User: Which surface does the binder cover on this target, a PhnB-like domain-containing protein from Actinomycetes?

Target sequence: MANLNPYLSFRDNAREAMEFYQSVLGGDLDINVFSEYPDMMQDPSEGDLLMHAQLTTPDGLVLMASDTPSSMPYVTPQGFSVSLSGTSAETTRAVWDGLSDGATVTIPLAVAPWGGLFGMLVDRFGVNWMLNGDPA

Starting binder, a 74-residue minibinder: SPLERLKARYMKIAGRAIGARARIAAAENPEDIERTADEFRQFLEEFRRNHPSEPIDEFIRMIEEVLDRLLAAQ

Backbone model:
Amino acid sequence: MANLNPYLSFRDNAREAMEFYQSVLGGDLDINVFSEYPDMMQDPSEGDLLMHAQLTTPDGLVLMASDTPSSMPYVTPQGFSVSLSGTSAETTRAVWDGLSDGATVTIPLAVAPWGGLFGMLVDRFGVNWMLNGDPA
Amino acid sequence: SPLERLKARYMKIAGRAIGARARIAAAENPEDIERTADEFRQFLEEFRRNHPSEPIDEFIRMIEEVLDRLLAAQ
């Protein structure tokens, strides 16, 4: 079965970010660190950085991430947003409340003119989110 | 449907706002920041003019406030 999902790049805090997303979205977090792949690791002190991580939510949504070794250039990704759509009003509110911890709210979550919930924020890891939930 | 078009309007405005924020964050001088802000304000004015009967005015006002806060933080 084919998948399409976000893949987030972090300087060095992907574990913290993915554990945070797990606490908000639920599901199973699978992690592989660079020390498991010594041929990819130039600095032994970076063995605990995430070579790859995958969060699979209870509803089957997927979010992936990795850290960027210090030997590689890194720029905080810009110009994109992760959009969560079609969730119940209750789930949308719960996810919003979780993501809001340490966030900069762009557009507060509220009932939009089409009856559903809409909101935008930048989470504490600099990731943009848009929530587009079902009517209450 | 009219409701799906309205969602699309919100998404278009939101997407352009995210792009403007990225360009402001990457700008190396005040001239580029001001040009980006002016271009985005022009987009919002034209967008409002092109969709006069749609209930997007409050959303556009909220986005303009976000832009103002972003510029004040520069």

Reply: It covers a largely hydrophobic patch of strands and neighbouring loops. The binder's first helix runs from the target's Pro113 and Trp114, across Phe118 and Met120, to the loop holding Gln78, Gly79 and Phe80. Its third helix lies against the target's Thr106 and Ile107. All structures and outcomes here are computed, and none rests on a binding measurement.

User: What does L3N+A8N do in the first round?

Reply: Predicted binding is improved, and this becomes the best design so far. Both sites are in the first helix. Asn3 rests against the target's Trp114 as Leu3 did, while position 8 has no steady contact as either residue. The contacts do not explain the gain or show which substitution supplies it.

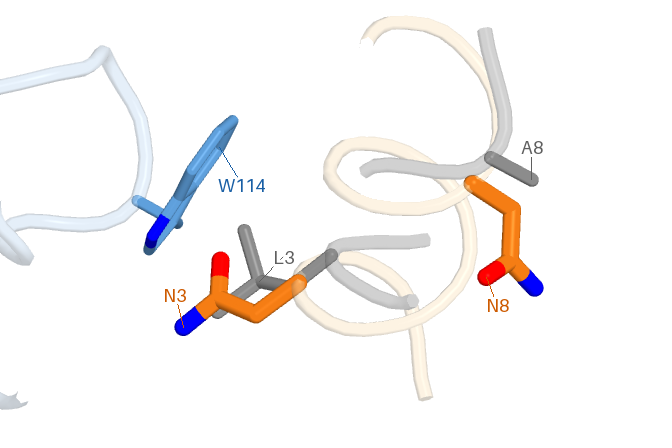
L3N+A8N near the target's Trp114, with old side chains in gray, new ones in orange and target residues in blue. The close-ups each come from a single predicted structure, whose polar contacts are dashed; the text follows the consensus of the predictions, so the two can differ.

User: Building on that, what about Y10W+I18F?

Reply: The pair comes out far behind in the prediction and is dropped. In the first helix, Tyr10 lies against the target's Pro113, Trp114 and Phe118, and Ile18 against its Gly79, Phe80, Met120 and Met130. With both enlarged, the binder cannot be placed reliably. Crowding is plausible, but this round cannot say at which site.

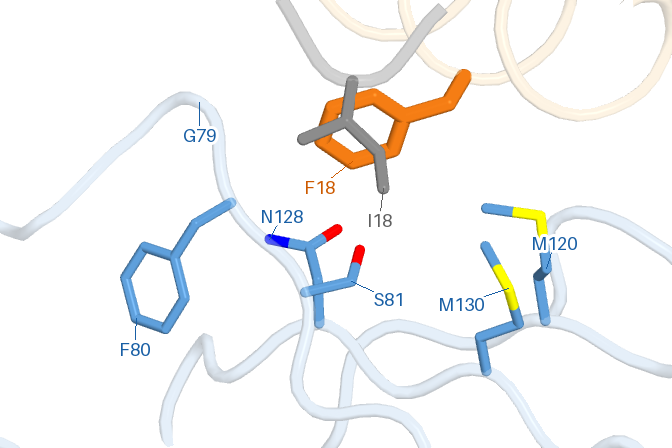
I18F with the target's Gly79, Phe80, Ser81, Met120, Asn128 and Met130.

User: And A22Y, farther along that helix?

Reply: Predicted affinity is lower, so Ala22 stays. Tyrosine meets the target's Gln78 just as alanine does, and the binder's Arg21 gains a hydrogen bond to the target's Asn128. Nothing there accounts for the loss, though the large ring finds no new partner.

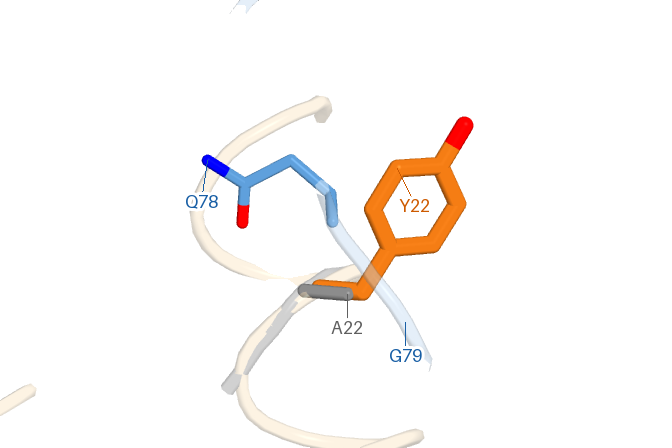
A22Y beside the target's Gln78 and Gly79.

User: How does A22G+M62Q fare?

Reply: Predicted binding is essentially unchanged, and neither substitution is kept. Gly22 only grazes the target's Gln78, while Gln62 in the third helix keeps methionine's contact with the target's Ile107. Glutamine has a similar reach, which may let it stand in despite its polar tip.

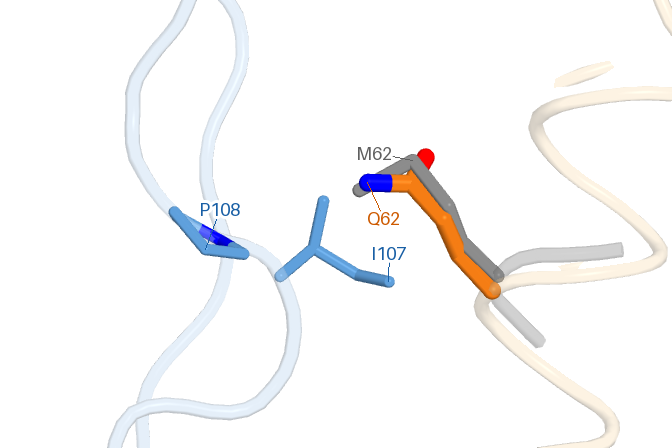
M62Q next to the target's Ile107 and Pro108.

User: What happens with Y10N?

Reply: The predicted effect is strongly negative, so Tyr10 remains. Its ring contacts the target's Pro113, Trp114 and Phe118, whereas with asparagine the model finds no dependable placement for the binder. A short polar side chain probably cannot cover this cluster of rings, which suggests that position 10 is an anchor.

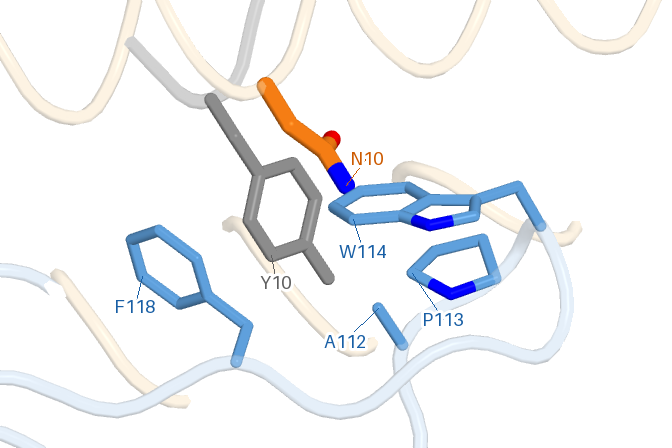
Y10N among the target's Ala112, Pro113, Trp114 and Phe118.

User: What does the prediction make of A17Y?

Reply: It comes out ahead and joins Asn3 and Asn8 in the best design so far. Ala17, in the first helix, has no steady target contact, but tyrosine reaches far enough to brush the target's Thr106 and Met120. The binder's Ala14 also gains contact with the target's Met130, and Ile18 with its Asn128. The larger side chain may help the helix settle onto the strands.

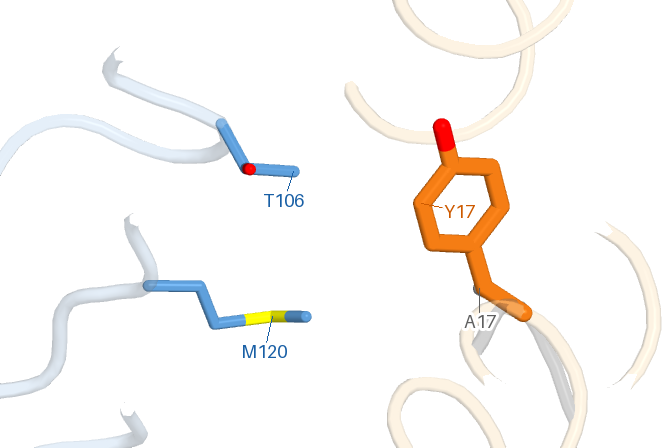
A17Y with the target's Thr106 and Met120.

User: Next is R21I+F59V.

Reply: Predicted affinity is much lower, and the pair is discarded. Ile21 cannot make arginine's hydrogen bond to the target's Asn128 and hardly reaches it. In the third helix, Val59 keeps the target's Ile107 but loses Phe118, which phenylalanine also touches. The binder's Tyr17 moves closer to Thr106, while Ile18 loses Met120. Either shortened side chain could be responsible.

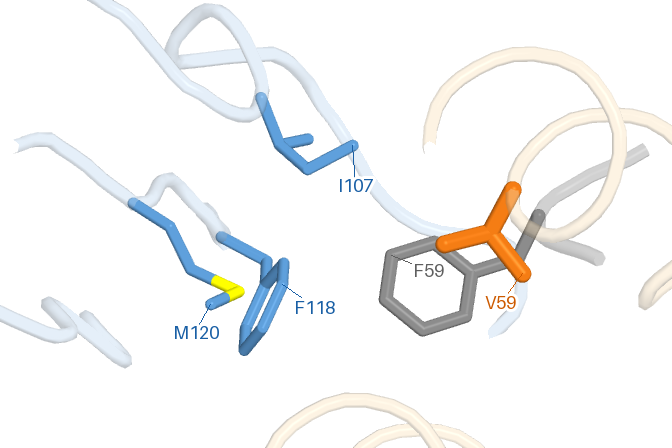
F59V with the target's Ile107, Phe118 and Met120.

User: What about K7E+I18S?

Reply: Predicted binding is sharply reduced, so neither is carried forward. Glu7, in the first helix, stays against the target's Trp114 as lysine does and adds a hydrogen bond to it. Ser18 hydrogen-bonds to the target's Ser81 but gives up isoleucine's contacts with Gly79, Phe80, Met120 and Asn128. The new bonds probably cannot repay that lost packing, although the charge reversal at position 7 may also cost something.

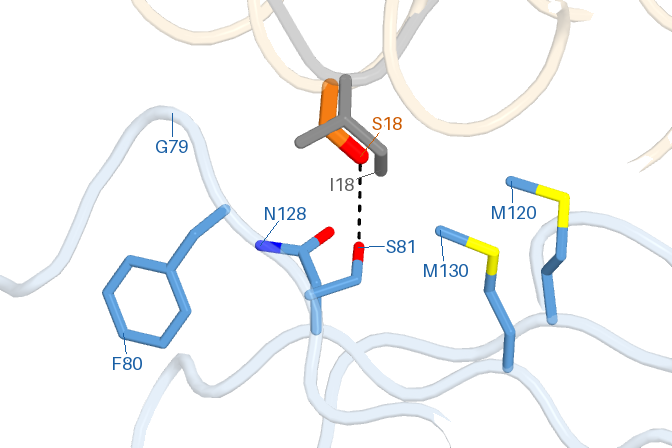
I18S with the target's Gly79, Phe80, Ser81, Met120, Asn128 and Met130.

User: How does Y17W+I18V compare?

Reply: It falls far behind in the prediction and is set aside. Trp17 hydrogen-bonds to the backbone of the target's Thr106 and meets Ile107, but Val18 retains only Met120 of isoleucine's partners. The whole binder shifts: its Met62 and Val66 gain the target's Pro108 and its Arg21 gains Thr106, while Ala14 loses Met120 and Met130, and Ala22 loses Gln78. Either substitution might unseat the first helix.

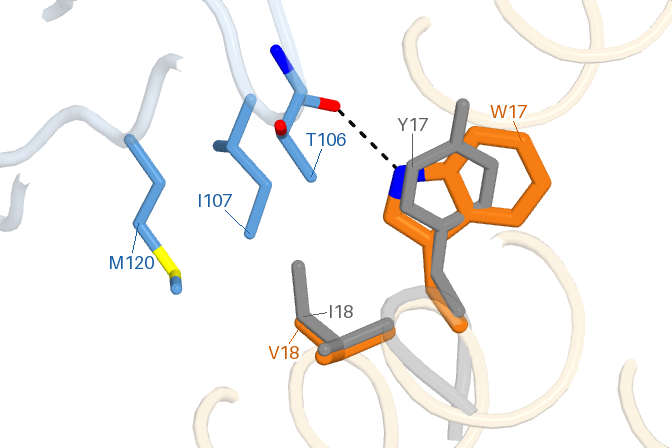
Y17W+I18V near the target's Thr106, Ile107 and Met120, with the old binder laid onto the new pose.

User: And K7F+M11D?

Reply: The predicted effect is negative by a wide margin, so Lys7 and Met11 stay. Phe7 keeps the target's Trp114 and spreads onto Phe118 and Asn132. One turn along the helix, Asp11 loses methionine's hold on Phe118 and finds no steady partner. A short, charged side chain beside that aromatic ring is the likelier culprit, but the two are not tested separately.

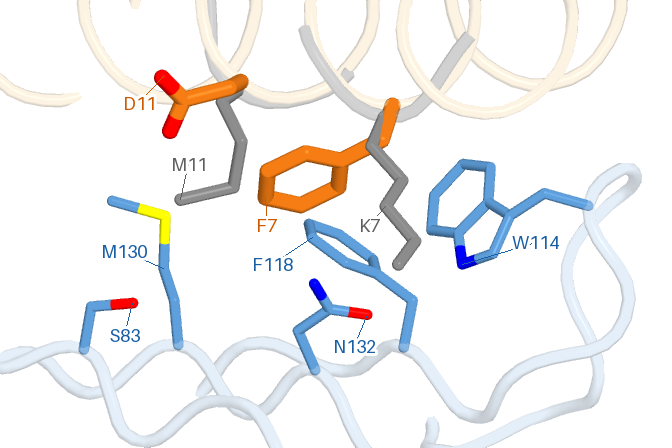
K7F+M11D with the target's Ser83, Trp114, Phe118, Met130 and Asn132.

User: What does Y17L do?

Reply: Predicted affinity is about the same, and Tyr17 is retained. Leucine makes the same light contact with the target's Thr106 and Met120. This suggests that the advantage over alanine comes from hydrophobic bulk, with no particular need for a ring or hydroxyl.

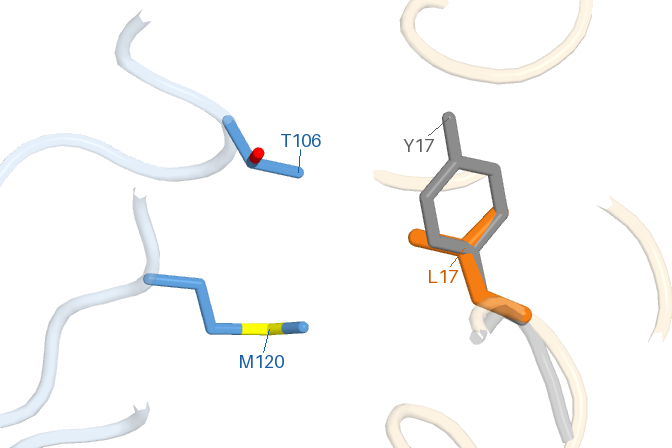
Y17L beside the target's Thr106 and Met120.

User: What is the outcome for L6Y+Y10W?

Reply: Predicted binding is reduced, and the pair is not adopted. In the first helix, Leu6 sits against the target's Trp114, whereas Tyr6 only skims it and Pro113. Trp10 keeps tyrosine's partners and adds the target's Ala112. Two enlarged side chains a turn apart may compete for room around this loop.

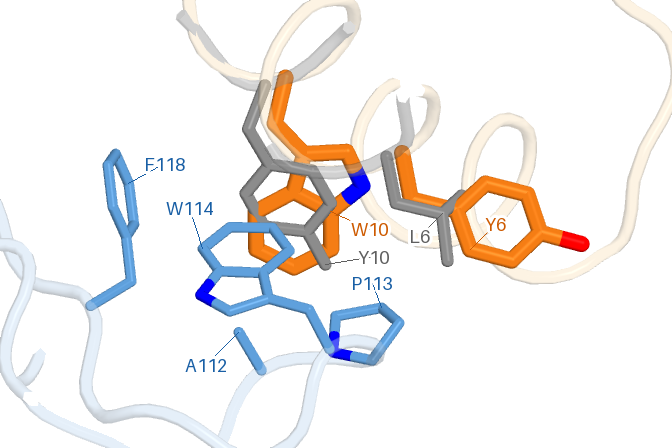
L6Y+Y10W with the target's Ala112, Pro113, Trp114 and Phe118.

User: And Y10W+A22S?

Reply: This one comes out level in the prediction, leaving the best design so far as it is. Trp10 covers the target's Pro113, Trp114 and Phe118 like tyrosine. Ser22 keeps Gln78 and hydrogen-bonds to the backbone of Gly79, and the binder's Arg69 bonds to the backbone of Thr106. Tryptophan thus seems acceptable at position 10, which casts suspicion on I18F and L6Y in the earlier pairings.

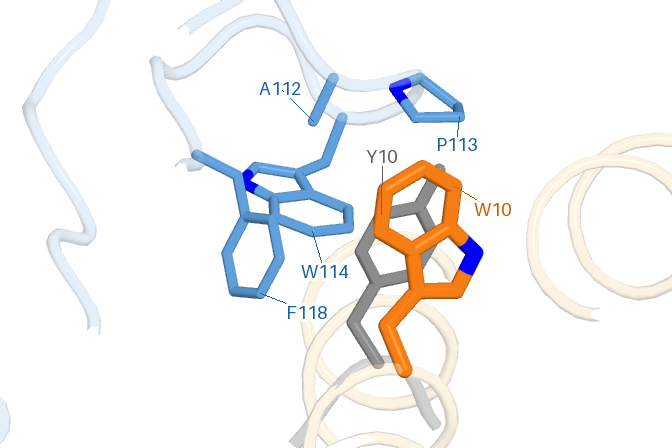
Y10W among the target's Ala112, Pro113, Trp114 and Phe118.

User: How about L6M+I18D?

Reply: Predicted affinity drops steeply, and both are dropped. Met6 keeps the target's Trp114 and adds Pro113, and the binder's Lys7 gains Asn132. Asp18, like serine before it, trades isoleucine's packing for a hydrogen bond to the target's Ser81. Placing a charge by Phe80 and Met120 is probably costly, since it must shed water with little in return.

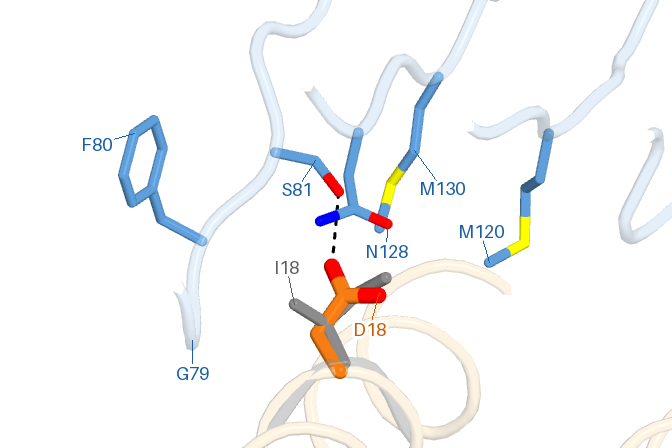
I18D with the target's Gly79, Phe80, Ser81, Met120, Asn128 and Met130.

User: What does A22G+V66A give?

Reply: The predicted effect is positive, making this the best design so far. Both smaller residues loosen their own contacts, Gly22 with the target's Gln78 and Ala66, in the third helix, with Thr106. Meanwhile the binder's Tyr17 presses against Thr106, Arg21 meets Val122, and Arg69 hydrogen-bonds to the backbone of Val105. Less bulk may let these neighbours approach. A22G brought no gain alongside M62Q, which hints at V66A, but neither is isolated.

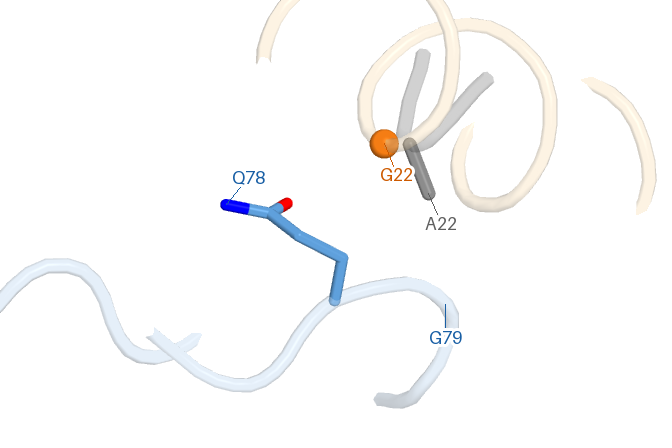
A22G beside the target's Gln78 and Gly79.

User: From there, what does R69M do?

Reply: Predicted binding barely moves, and Arg69 stays. From the third helix, arginine hydrogen-bonds to the backbone of the target's Val105 and Thr106, while methionine has no steady contact. Those bonds apparently add little, perhaps because water can satisfy the same groups.

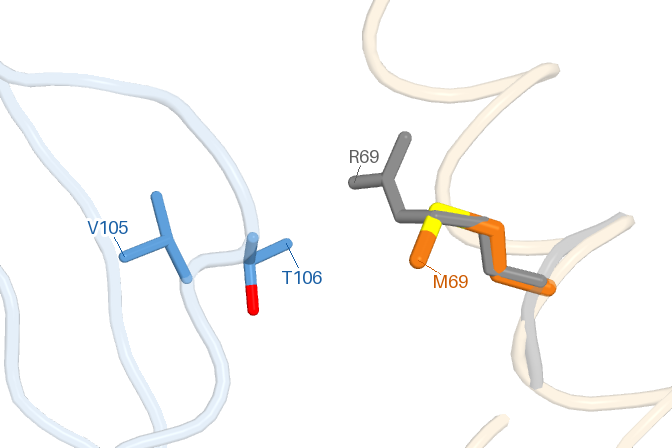
R69M near the target's Val105 and Thr106.

User: And F59M+A66Y?

Reply: The design comes out far behind in the prediction and is abandoned. Met59 keeps the target's Phe118 but loses Ile107. Tyr66 lies against the target's Thr104 and Thr106, and the binder's Arg69 loses its backbone bonds. Since those bonds seem dispensable, thinner packing at position 59 or excess bulk at 66 is the more plausible cause.

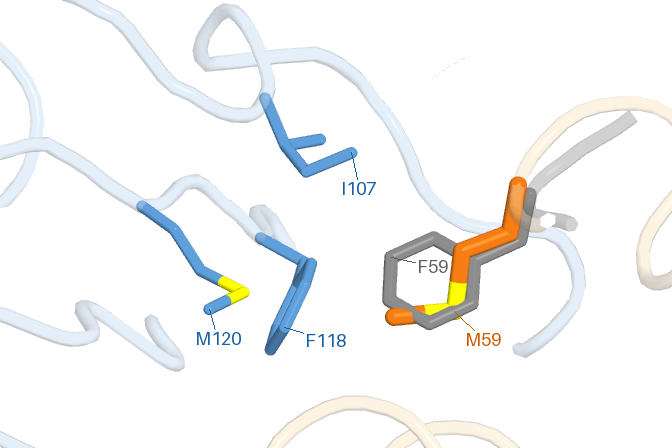
F59M with the target's Ile107, Phe118 and Met120.

User: What happens with R21D?

Reply: Predicted binding is greatly reduced, so Arg21 is kept. Arginine lies against the target's Val122, whereas aspartate makes no steady contact. The binder's Met11 gains Asn132, and Arg69 loses its bond to Val105. Arginine's length, its positive charge or both appear to matter, which would also fit the loss with R21I+F59V.

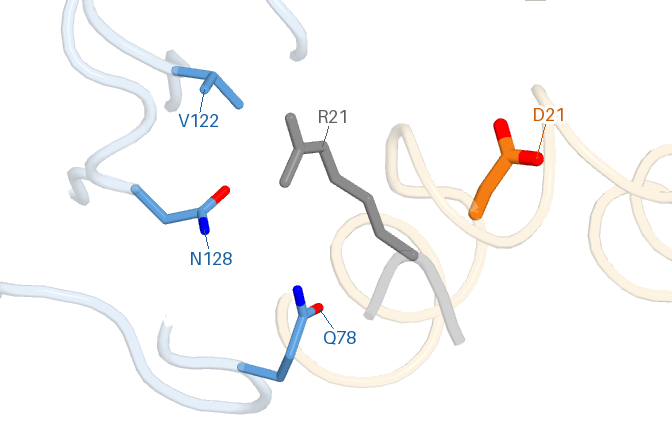
R21D with the target's Gln78, Val122 and Asn128.

User: What about I63L+A66E?

Reply: Predicted affinity is lower, and the pair is not kept. Leu63, in the third helix, preserves isoleucine's contact with the target's Ile107. Glu66 sits more firmly against Thr106 than alanine does, and the binder's Arg69 again loses its backbone bonds. The result fits a preference for a small residue at position 66, though I63L may contribute.

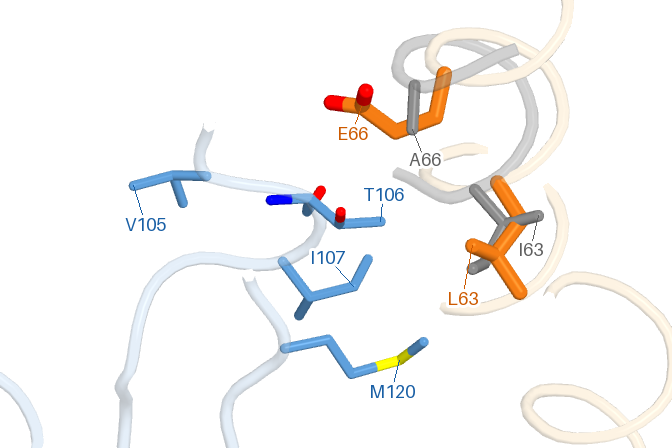
I63L+A66E with the target's Val105, Thr106, Ile107 and Met120.

User: Which design is best overall?

Reply: The one carrying L3N+A8N+A17Y+A22G+V66A. It comes out far ahead of the start in the prediction, with a confidently modelled interface.

Final sequence: SPNERLKNRYMKIAGRYIGARGRIAAAENPEDIERTADEFRQFLEEFRRNHPSEPIDEFIRMIEEALDRLLAAQ

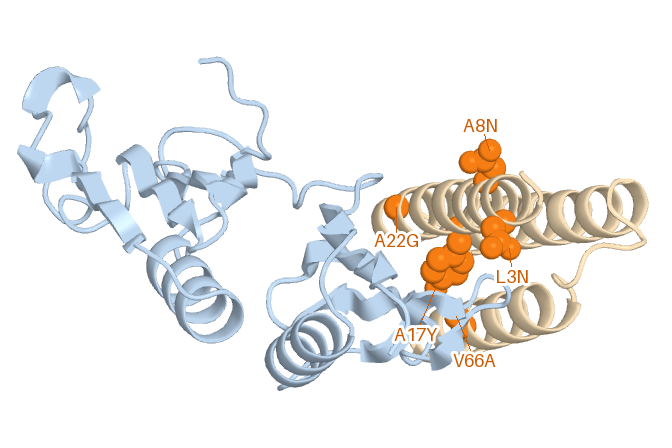
The final complex, with the target in pale blue, the binder in pale orange and side chains that differ from the start as orange spheres.

User: So what does this target want from a binder?

Reply: The predictions favor hydrophobic coverage from two helices. The first needs an aromatic residue at position 10, tyrosine or apparently tryptophan, against the target's Pro113, Trp114 and Phe118. They also favor Met11 on Phe118, tyrosine or leucine at 17 by Thr106, Ile18 against Gly79, Phe80 and Met120, and a long Arg21 reaching Val122. In the third helix, Phe59 spans the target's Ile107 and Phe118, with the binder's Met62 and Ile63 also on Ile107. The case for positions 11, 18 and 59 rests on paired substitutions, though every design that replaces Ile18 falls far behind in the prediction.

Small residues are favored at binder positions 22 and 66, while 62 and 69 look more forgiving. The predictions argue against short polar or acidic side chains at 10, 11, 18 and 21, against bulky rings at 22 and probably 6 and 66, and against giving up hydrophobic packing to gain a hydrogen bond.